Q: A phenylalanine in a loop of acylphosphatase, the target, sits amid several side chains of this nanobody. How do the two proteins meet?

The target sequence is: MRDEGTRRVRVLVSGQVQGVFFRATCAHEAEDAGVSGWVRNRSDGRVEAVFEGRPPAVAHMVAWMRHGPPEARVDAVAVSEEPAVEEPAAEAAPGGRSPSRPGTRAASEPAAGAHGFVVLR

The starting nanobody is: EVQLVESGGGLVQPGGSLRLSCTASGMSDGDSIMGWYRQAPGNQRELAATINYLGRIKYADSVKGRFTISRDKNTVYLQMNSLKPEDTAVYYCHLKQADEDYRIYDYWGQGTQVTVSS

A: Numbered sequentially along each chain, that residue is the target's Phe21, surrounded by the binder's Asp31 and Ile33 from CDR1 and Lys96, Ala98 and Ile104 from CDR3. CDR2 lies along the target's Gln16, Gln18 and Gly19. Every structure and every effect on binding here comes from computation, not experiment. Each design builds on the best so far, the incumbent.

Q: What comes of swapping the binder's alanine 98 to glutamate?

A: Ala98 rests against the target's Phe21. The swap gives a better predicted binder, which becomes the incumbent. Glu98 touches the same ring, so the contacts leave the gain unexplained.

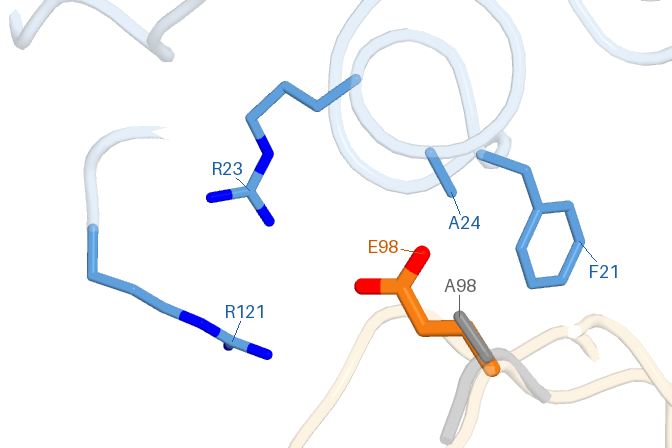
Alanine 98 to glutamate, with the old side chain gray, the new one orange, and the target's Phe21, Arg23, Ala24 and Arg121 blue. Here and below, any dashes link polar atoms that lie close in one sampled model; the discussion ignores those that don't recur across predictions.

Q: And aspartate 31 to glycine, in CDR1?

A: Asp31 lies against the target's Gly19 and Phe21, hydrogen-bonds to the Phe21 backbone and forms a salt bridge with Arg23. This design is a far poorer predicted binder, with no reliable placement on the target. Glycine has no side chain, so it presumably forfeits those interactions.

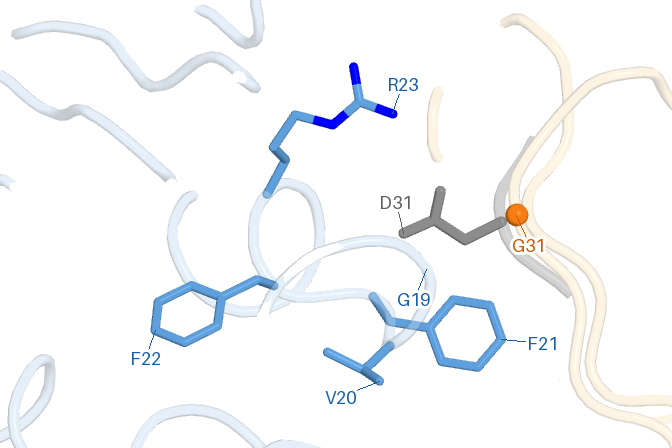
Aspartate 31 to glycine, beside the target's Gly19, Phe21 and Arg23.

Q: What about aspartate 29 to leucine, asparagine 52 to histidine and leucine 54 to phenylalanine together?

A: Asp29 in CDR1 has no lasting contact. In CDR2, Asn52 hydrogen-bonds to the target's Gly19 backbone and Leu54 touches its Gln18. The result is a much poorer predicted binder whose position is uncertain. The new rings may crowd the target's loop, but no single swap can be blamed.

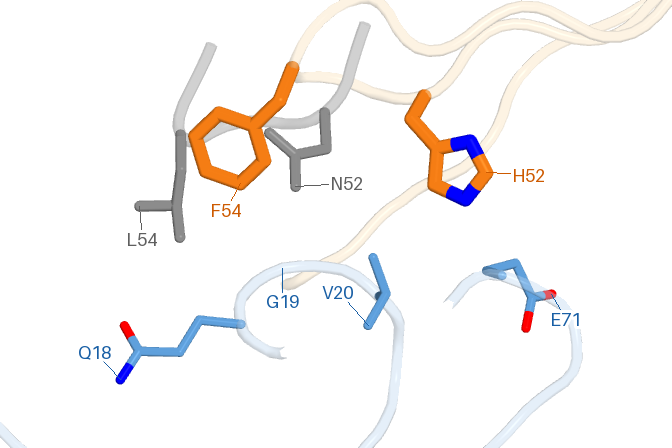
Asparagine 52 to histidine and leucine 54 to phenylalanine, near the target's Gln18 and Gly19.

Q: How does aspartate 31 to leucine fare?

A: This replaces the carboxylate that holds the target's Arg23 and Phe21 backbone. It makes a far poorer predicted binder, and no dependable complex emerges. Leucine is close to aspartate in size, which suggests that filling the space is not enough.

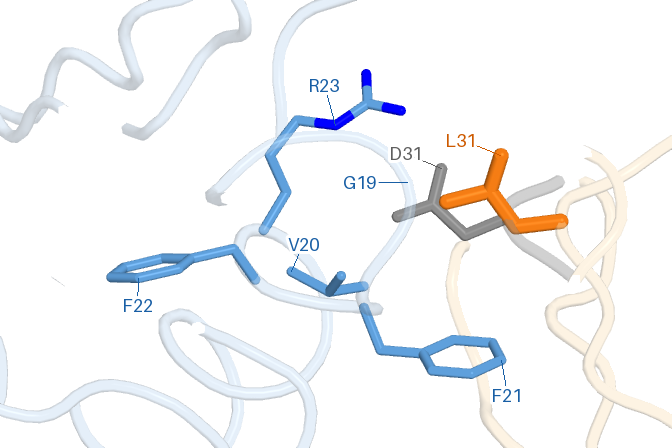
Aspartate 31 to leucine, with the target's Gly19, Phe21 and Arg23.

Q: What happens with lysine 96 to tryptophan, in CDR3?

A: Lys96 touches the target's Phe21 and pairs with its Glu71. The design is a poorer predicted binder. Trp96 contacts both, while the binder's Lys58 picks up a salt bridge to Glu71. That apparently fails to replace a side chain offering both a hydrocarbon stem for the ring and a charge for the acid.

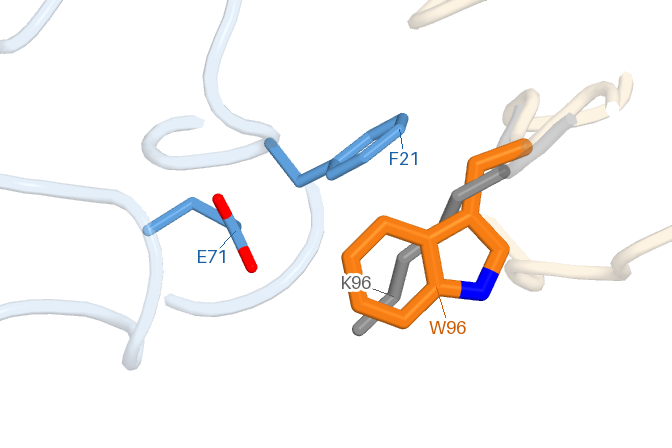
Lysine 96 to tryptophan, beside the target's Phe21 and Glu71.

Q: Suppose CDR1 takes aspartate 29 to methionine, serine 32 to lysine and isoleucine 33 to valine?

A: Asp29 has no regular partner, Ser32 grazes the target's Gly19 and Phe21, and Ile33 sits against its Phe21 and Glu71. A poorer predicted binder results. Met29 and Lys32 add no contacts, Val33 misses Glu71, and the binder's Tyr53 loses its packing against Gly19. Looser packing may be the cost, though the swaps cannot be separated.

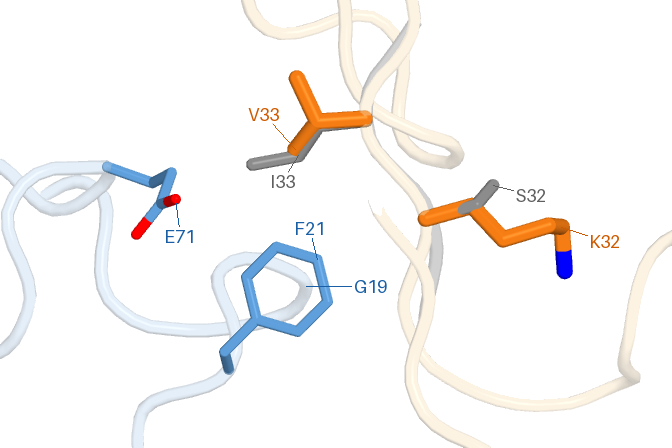
Isoleucine 33 to valine and serine 32 to lysine near the target's Gly19, Phe21 and Glu71, with the old binder overlaid on the new pose.

Q: And tyrosine 53 to serine, glutamate 98 to phenylalanine and tyrosine 102 to glutamine?

A: Tyr53 meets the target's Gly19, and Glu98 its Phe21. Tyr102 in CDR3 covers the target's Ala24 and Val119 and makes a backbone hydrogen bond to His28. This is a far poorer predicted binder, without a trustworthy docking. Removing both tyrosine rings may strip away useful packing.

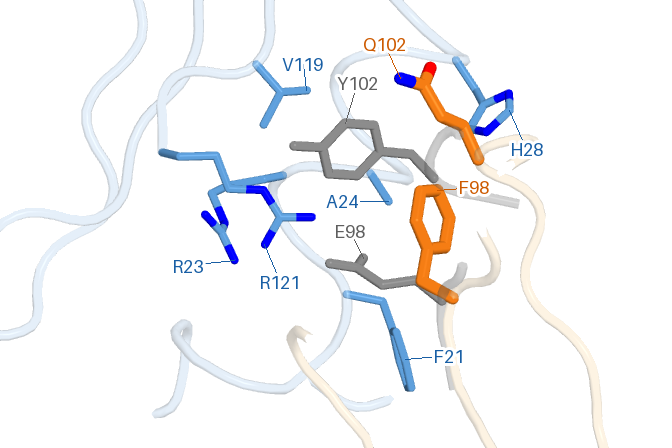
Tyrosine 102 to glutamine and glutamate 98 to phenylalanine, overlaid on the earlier pose, near the target's Phe21, Ala24, His28 and Val119.

Q: What does aspartate 31 to tyrosine do?

A: Asp31 links the target's loop backbone to Arg23 in the adjoining helix. With tyrosine, the nanobody is a much poorer predicted binder and cannot be placed with confidence. A large neutral ring probably cannot reproduce that compact, charged link.

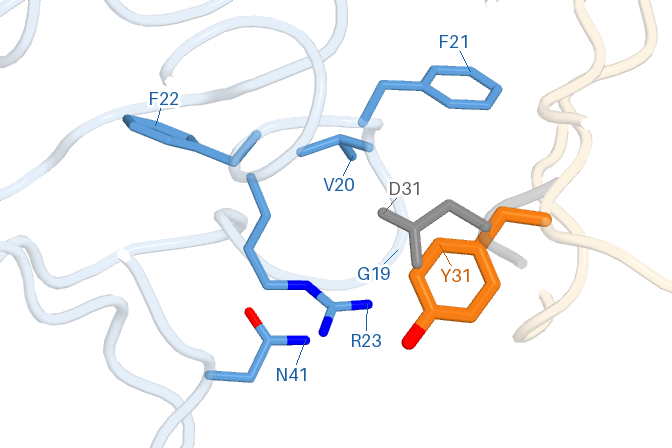
Aspartate 31 to tyrosine, among the target's Phe21, Arg23 and Asn41.

Q: How about tyrosine 53 to glutamine, glutamine 97 to tryptophan and isoleucine 104 to glutamine?

A: Tyr53 touches the target's Gly19, Gln97 skims its Phe21, and Ile104 lies on its Phe21 and Ala24. Together the swaps make a far poorer predicted binder. Gln53 and Trp97 make only glancing contact, while Gln104 keeps Phe21 and trades Ala24 for a hydrogen bond to Thr25. A polar group on that nonpolar patch may be part of the trouble.

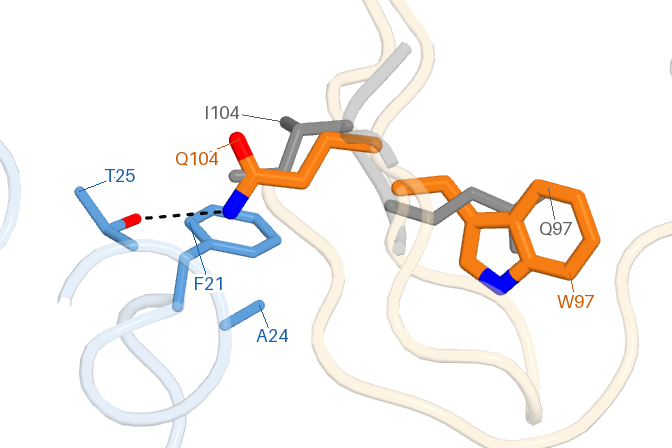
Isoleucine 104 to glutamine and glutamine 97 to tryptophan, by the target's Phe21, Ala24 and Thr25.

Q: And isoleucine 33 to alanine alone?

A: Ile33 spans the target's Phe21 and Glu71. Shortening it yields a poorer predicted binder. Ala33 hardly reaches Phe21, and a new hydrogen bond from the binder's Arg56 to the target's Gln16 seems not to repay the lost packing.

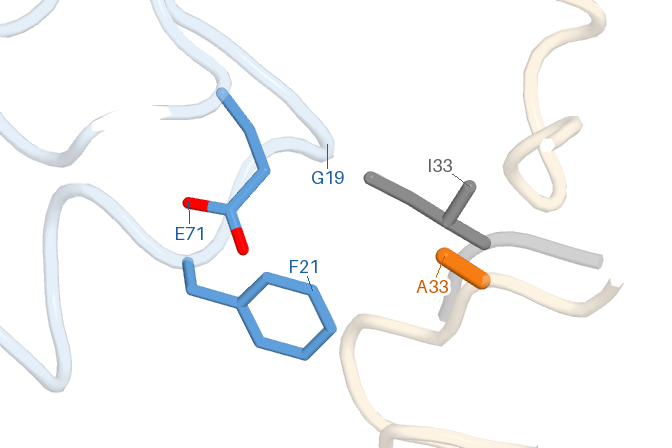
Isoleucine 33 to alanine, with the target's Gly19, Phe21 and Glu71.

Q: What about lysine 58 to arginine, in CDR2?

A: Lys58 hydrogen-bonds to the backbone of the target's Glu71. As a predicted binder the design is about equal, so the incumbent stays. Arg58 has no persistent contact, suggesting that the bond contributes little.

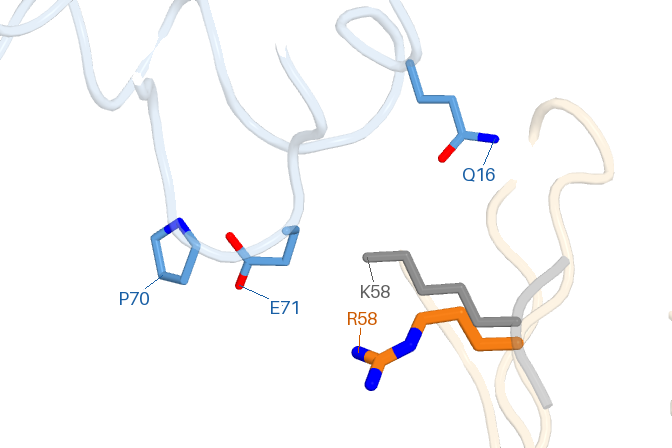
Lysine 58 to arginine, near the target's Gln16, Pro70 and Glu71.

Q: What if lysine 58 to arginine comes with serine 32 to asparagine and glutamate 98 to proline?

A: Lys58 has that backbone bond, Ser32 brushes the target's Gly19 and Phe21, and Glu98 leans on Phe21. This is a comparable predicted binder and is not kept. The nanobody shifts: Pro98 meets Phe21 and Ala24, Asn32 grazes Phe21, and Arg58 lacks a steady partner. The binder's Tyr53 gains hydrogen bonds to the target's Arg23 and Asn41, and its Asp101 a backbone bond to His28, while its Ile33 leaves Glu71. Gains and losses may cancel.

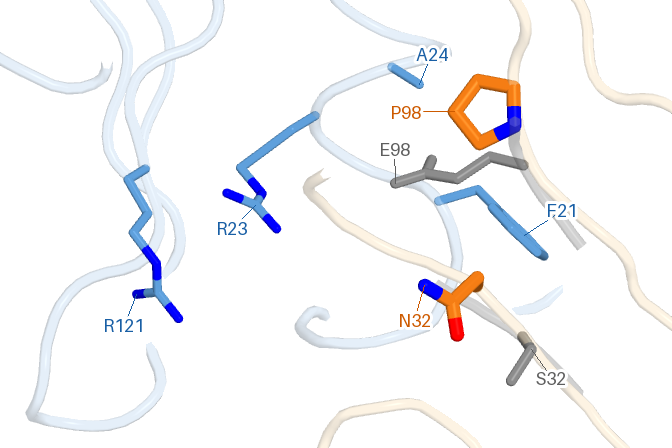
Glutamate 98 to proline and serine 32 to asparagine, by the target's Phe21, Arg23 and Ala24.

Q: How does aspartate 31 to isoleucine turn out?

A: Asp31 combines packing with bonds to the target's Arg23 and Phe21 backbone. The design is a poorer predicted binder. Ile31 still touches Gly19 and Phe21 but loses those bonds, the likely cost, and the binder's Leu54 and Arg56 come off the target's Gln18 and Gln16. Why isoleucine does less harm than leucine is unclear.

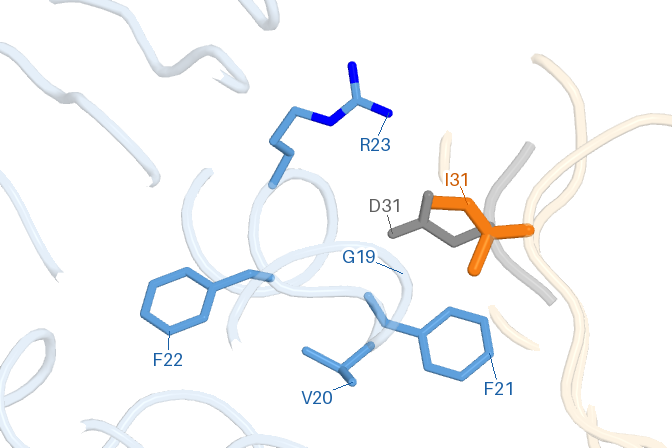
Aspartate 31 to isoleucine, beside the target's Gly19, Phe21 and Arg23.

Q: And arginine 56 to glutamate, in CDR2?

A: Arg56 lies against the target's Gln16, on a strand. Reversing the charge produces a better predicted binder, and the new incumbent carries Glu56 with Glu98. Glu56 also touches Gln16. Its negative charge may suit this arginine-rich target, but no new salt bridge appears to support that idea.

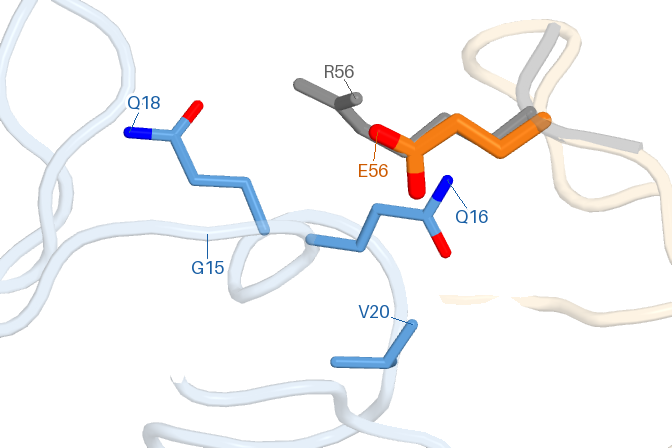
Arginine 56 to glutamate, near the target's Gln16 and Gln18.

Q: What follows from glutamine 97 to glutamate, tyrosine 102 to phenylalanine and isoleucine 104 to leucine?

A: Gln97 skims the target's Phe21, and Ile104 touches its Phe21 and Ala24. In this incumbent, Tyr102 contacts the target's Ala24, Val119 and His28 and also hydrogen-bonds to Arg121. The combination is a poorer predicted binder. Phe102 retains only Ala24 and Val119, Leu104 only Phe21, and Glu97 remains marginal. The missing hydroxyl is a plausible cause, though not isolated.

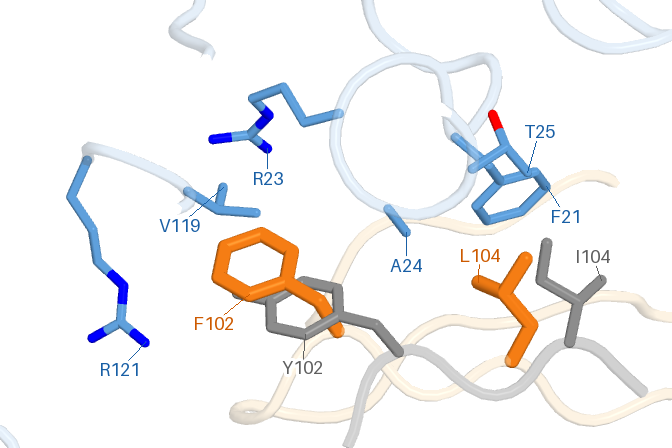
Tyrosine 102 to phenylalanine and isoleucine 104 to leucine, with the target's Phe21, Ala24, Val119 and Arg121.

Q: And tyrosine 53 to asparagine, isoleucine 104 to leucine and tyrosine 105 to histidine?

A: Tyr53 meets the target's Gly19, Ile104 its Phe21 and Ala24, and Tyr105 in CDR3 nothing consistently. This design is a better predicted binder, so all three swaps join the incumbent. Asn53 scarcely reaches Gly19, Leu104 touches Phe21, and His105 has no stable contact. The binder's Glu98 moves from Phe21 to Ala24, and its Asp101 gains a backbone hydrogen bond to the target's His28. CDR3 may settle more favorably, but the credit cannot be divided.

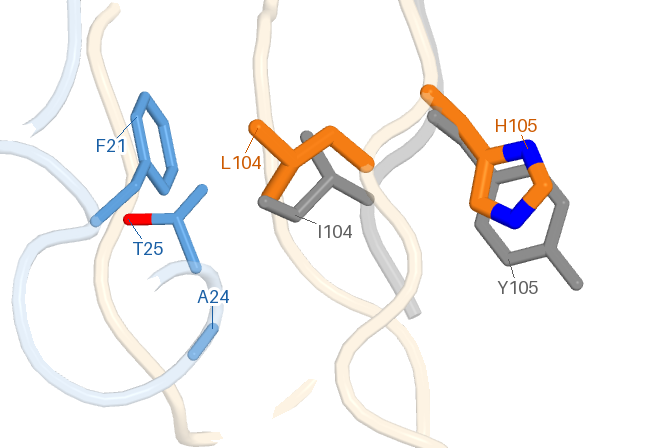
Isoleucine 104 to leucine and tyrosine 105 to histidine, near the target's Phe21, Ala24 and Thr25.

Q: What does tyrosine 102 to isoleucine change?

A: Tyr102 covers the target's Ala24 and Val119, with a backbone bond to His28. The swap leaves a poorer predicted binder. Ile102 preserves those contacts, but neighboring Asp101 loses its own bond to His28, so the tyrosine may help position the loop.

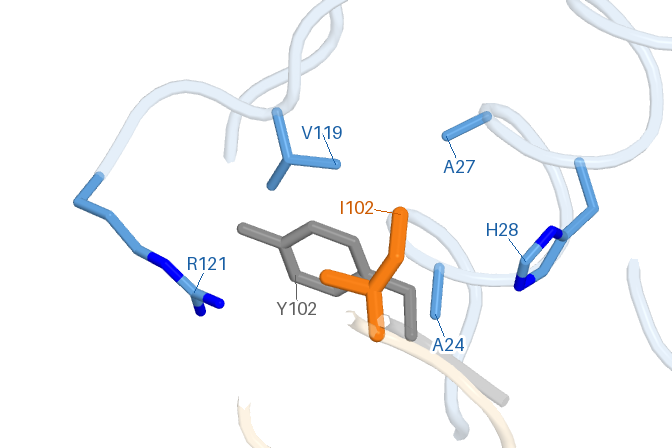
Tyrosine 102 to isoleucine, beside the target's Ala24, His28 and Val119.

Q: How about serine 32 to glutamate, asparagine 52 to glutamine and glutamate 98 to leucine?

A: Ser32 lightly touches the target's Gly19 and Phe21, Asn52 hydrogen-bonds to its Gly19 backbone, and Glu98 rests on its Ala24. The outcome is a far poorer predicted binder with no well-defined bound arrangement. Glutamine may be too long for that backbone bond, though either other swap could contribute.

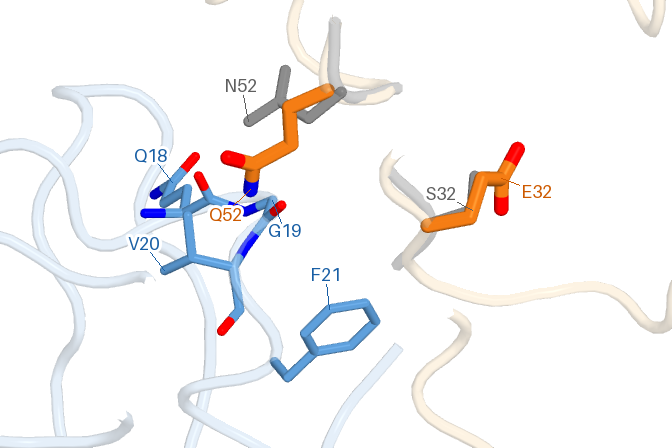
Asparagine 52 to glutamine and serine 32 to glutamate, overlaid on the earlier pose, along the target's Gln18 to Phe21.

Q: And isoleucine 33 to arginine?

A: Ile33 nestles against the target's Phe21 and Glu71. Arginine makes this a much poorer predicted binder. Arg33 keeps Phe21 and forms a salt bridge with Glu71, while the binder's Glu98 and Tyr102 gain bonds to the target's Arg23 and Arg121, respectively. However, backbone hydrogen bonds vanish between the binder's Asp31 and the target's Val20, and between Asp101 and His28. A long, charged side chain probably disturbs the fit more than the new pairings help.

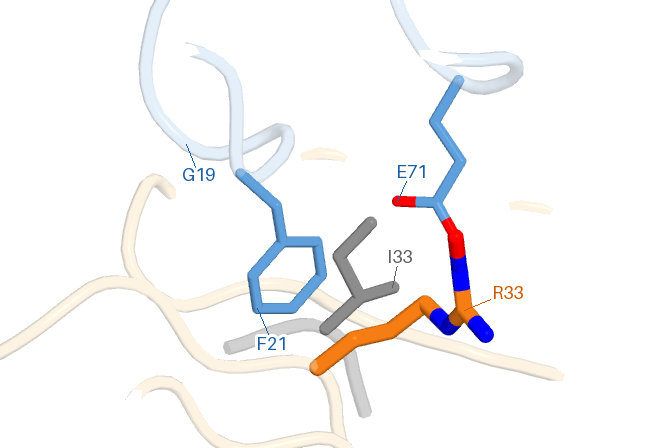
Isoleucine 33 to arginine, with the target's Gly19, Phe21 and Glu71.

Q: Which design is best overall?

A: It combines tyrosine 53 to asparagine, arginine 56 to glutamate, alanine 98 to glutamate, isoleucine 104 to leucine and tyrosine 105 to histidine. It is a far better predicted binder than the starting nanobody, with a confidently modelled interface.

Its sequence is: EVQLVESGGGLVQPGGSLRLSCTASGMSDGDSIMGWYRQAPGNQRELAATINNLGEIKYADSVKGRFTISRDKNTVYLQMNSLKPEDTAVYYCHLKQEDEDYRLHDYWGQGTQVTVSS

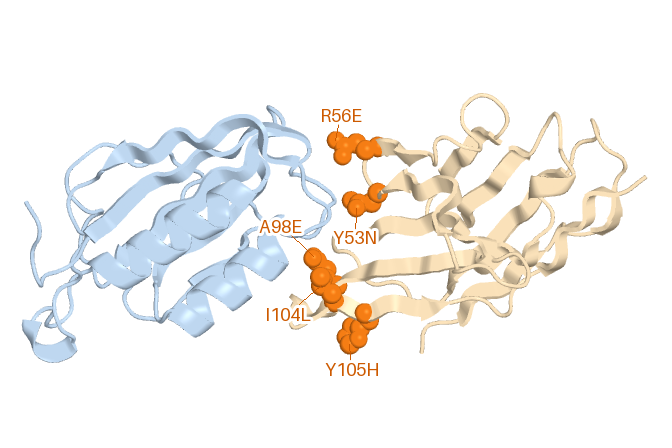
The whole final complex, with the target pale blue, the binder pale orange and the side chains that differ from the start as orange spheres.

Q: So what does this target want from a binder?

A: The predictions favor nonpolar packing around the target's Phe21, bordered by well-placed polar bonds. On the binder, that means aspartate at 31 for the target's loop backbone and Arg23, isoleucine at 33 against the ring, and lysine at 96 for both the ring and Glu71. Tyrosine at 102 suits the target's Ala24 and Val119.

Glutamate is favored over the starting residues at binder positions 56 and 98, for uncertain reasons. Asn52 for the target's Gly19 backbone, Leu54 for its Gln18 and an aliphatic side chain at 104 also look useful, though that evidence comes from combined swaps. Position 58 tolerates arginine.

The predictions argue against removing the charge at 31 or 96, shrinking Ile33 or making it arginine, and replacing Tyr102. They also caution against seeking extra salt bridges at the expense of existing backbone hydrogen bonds.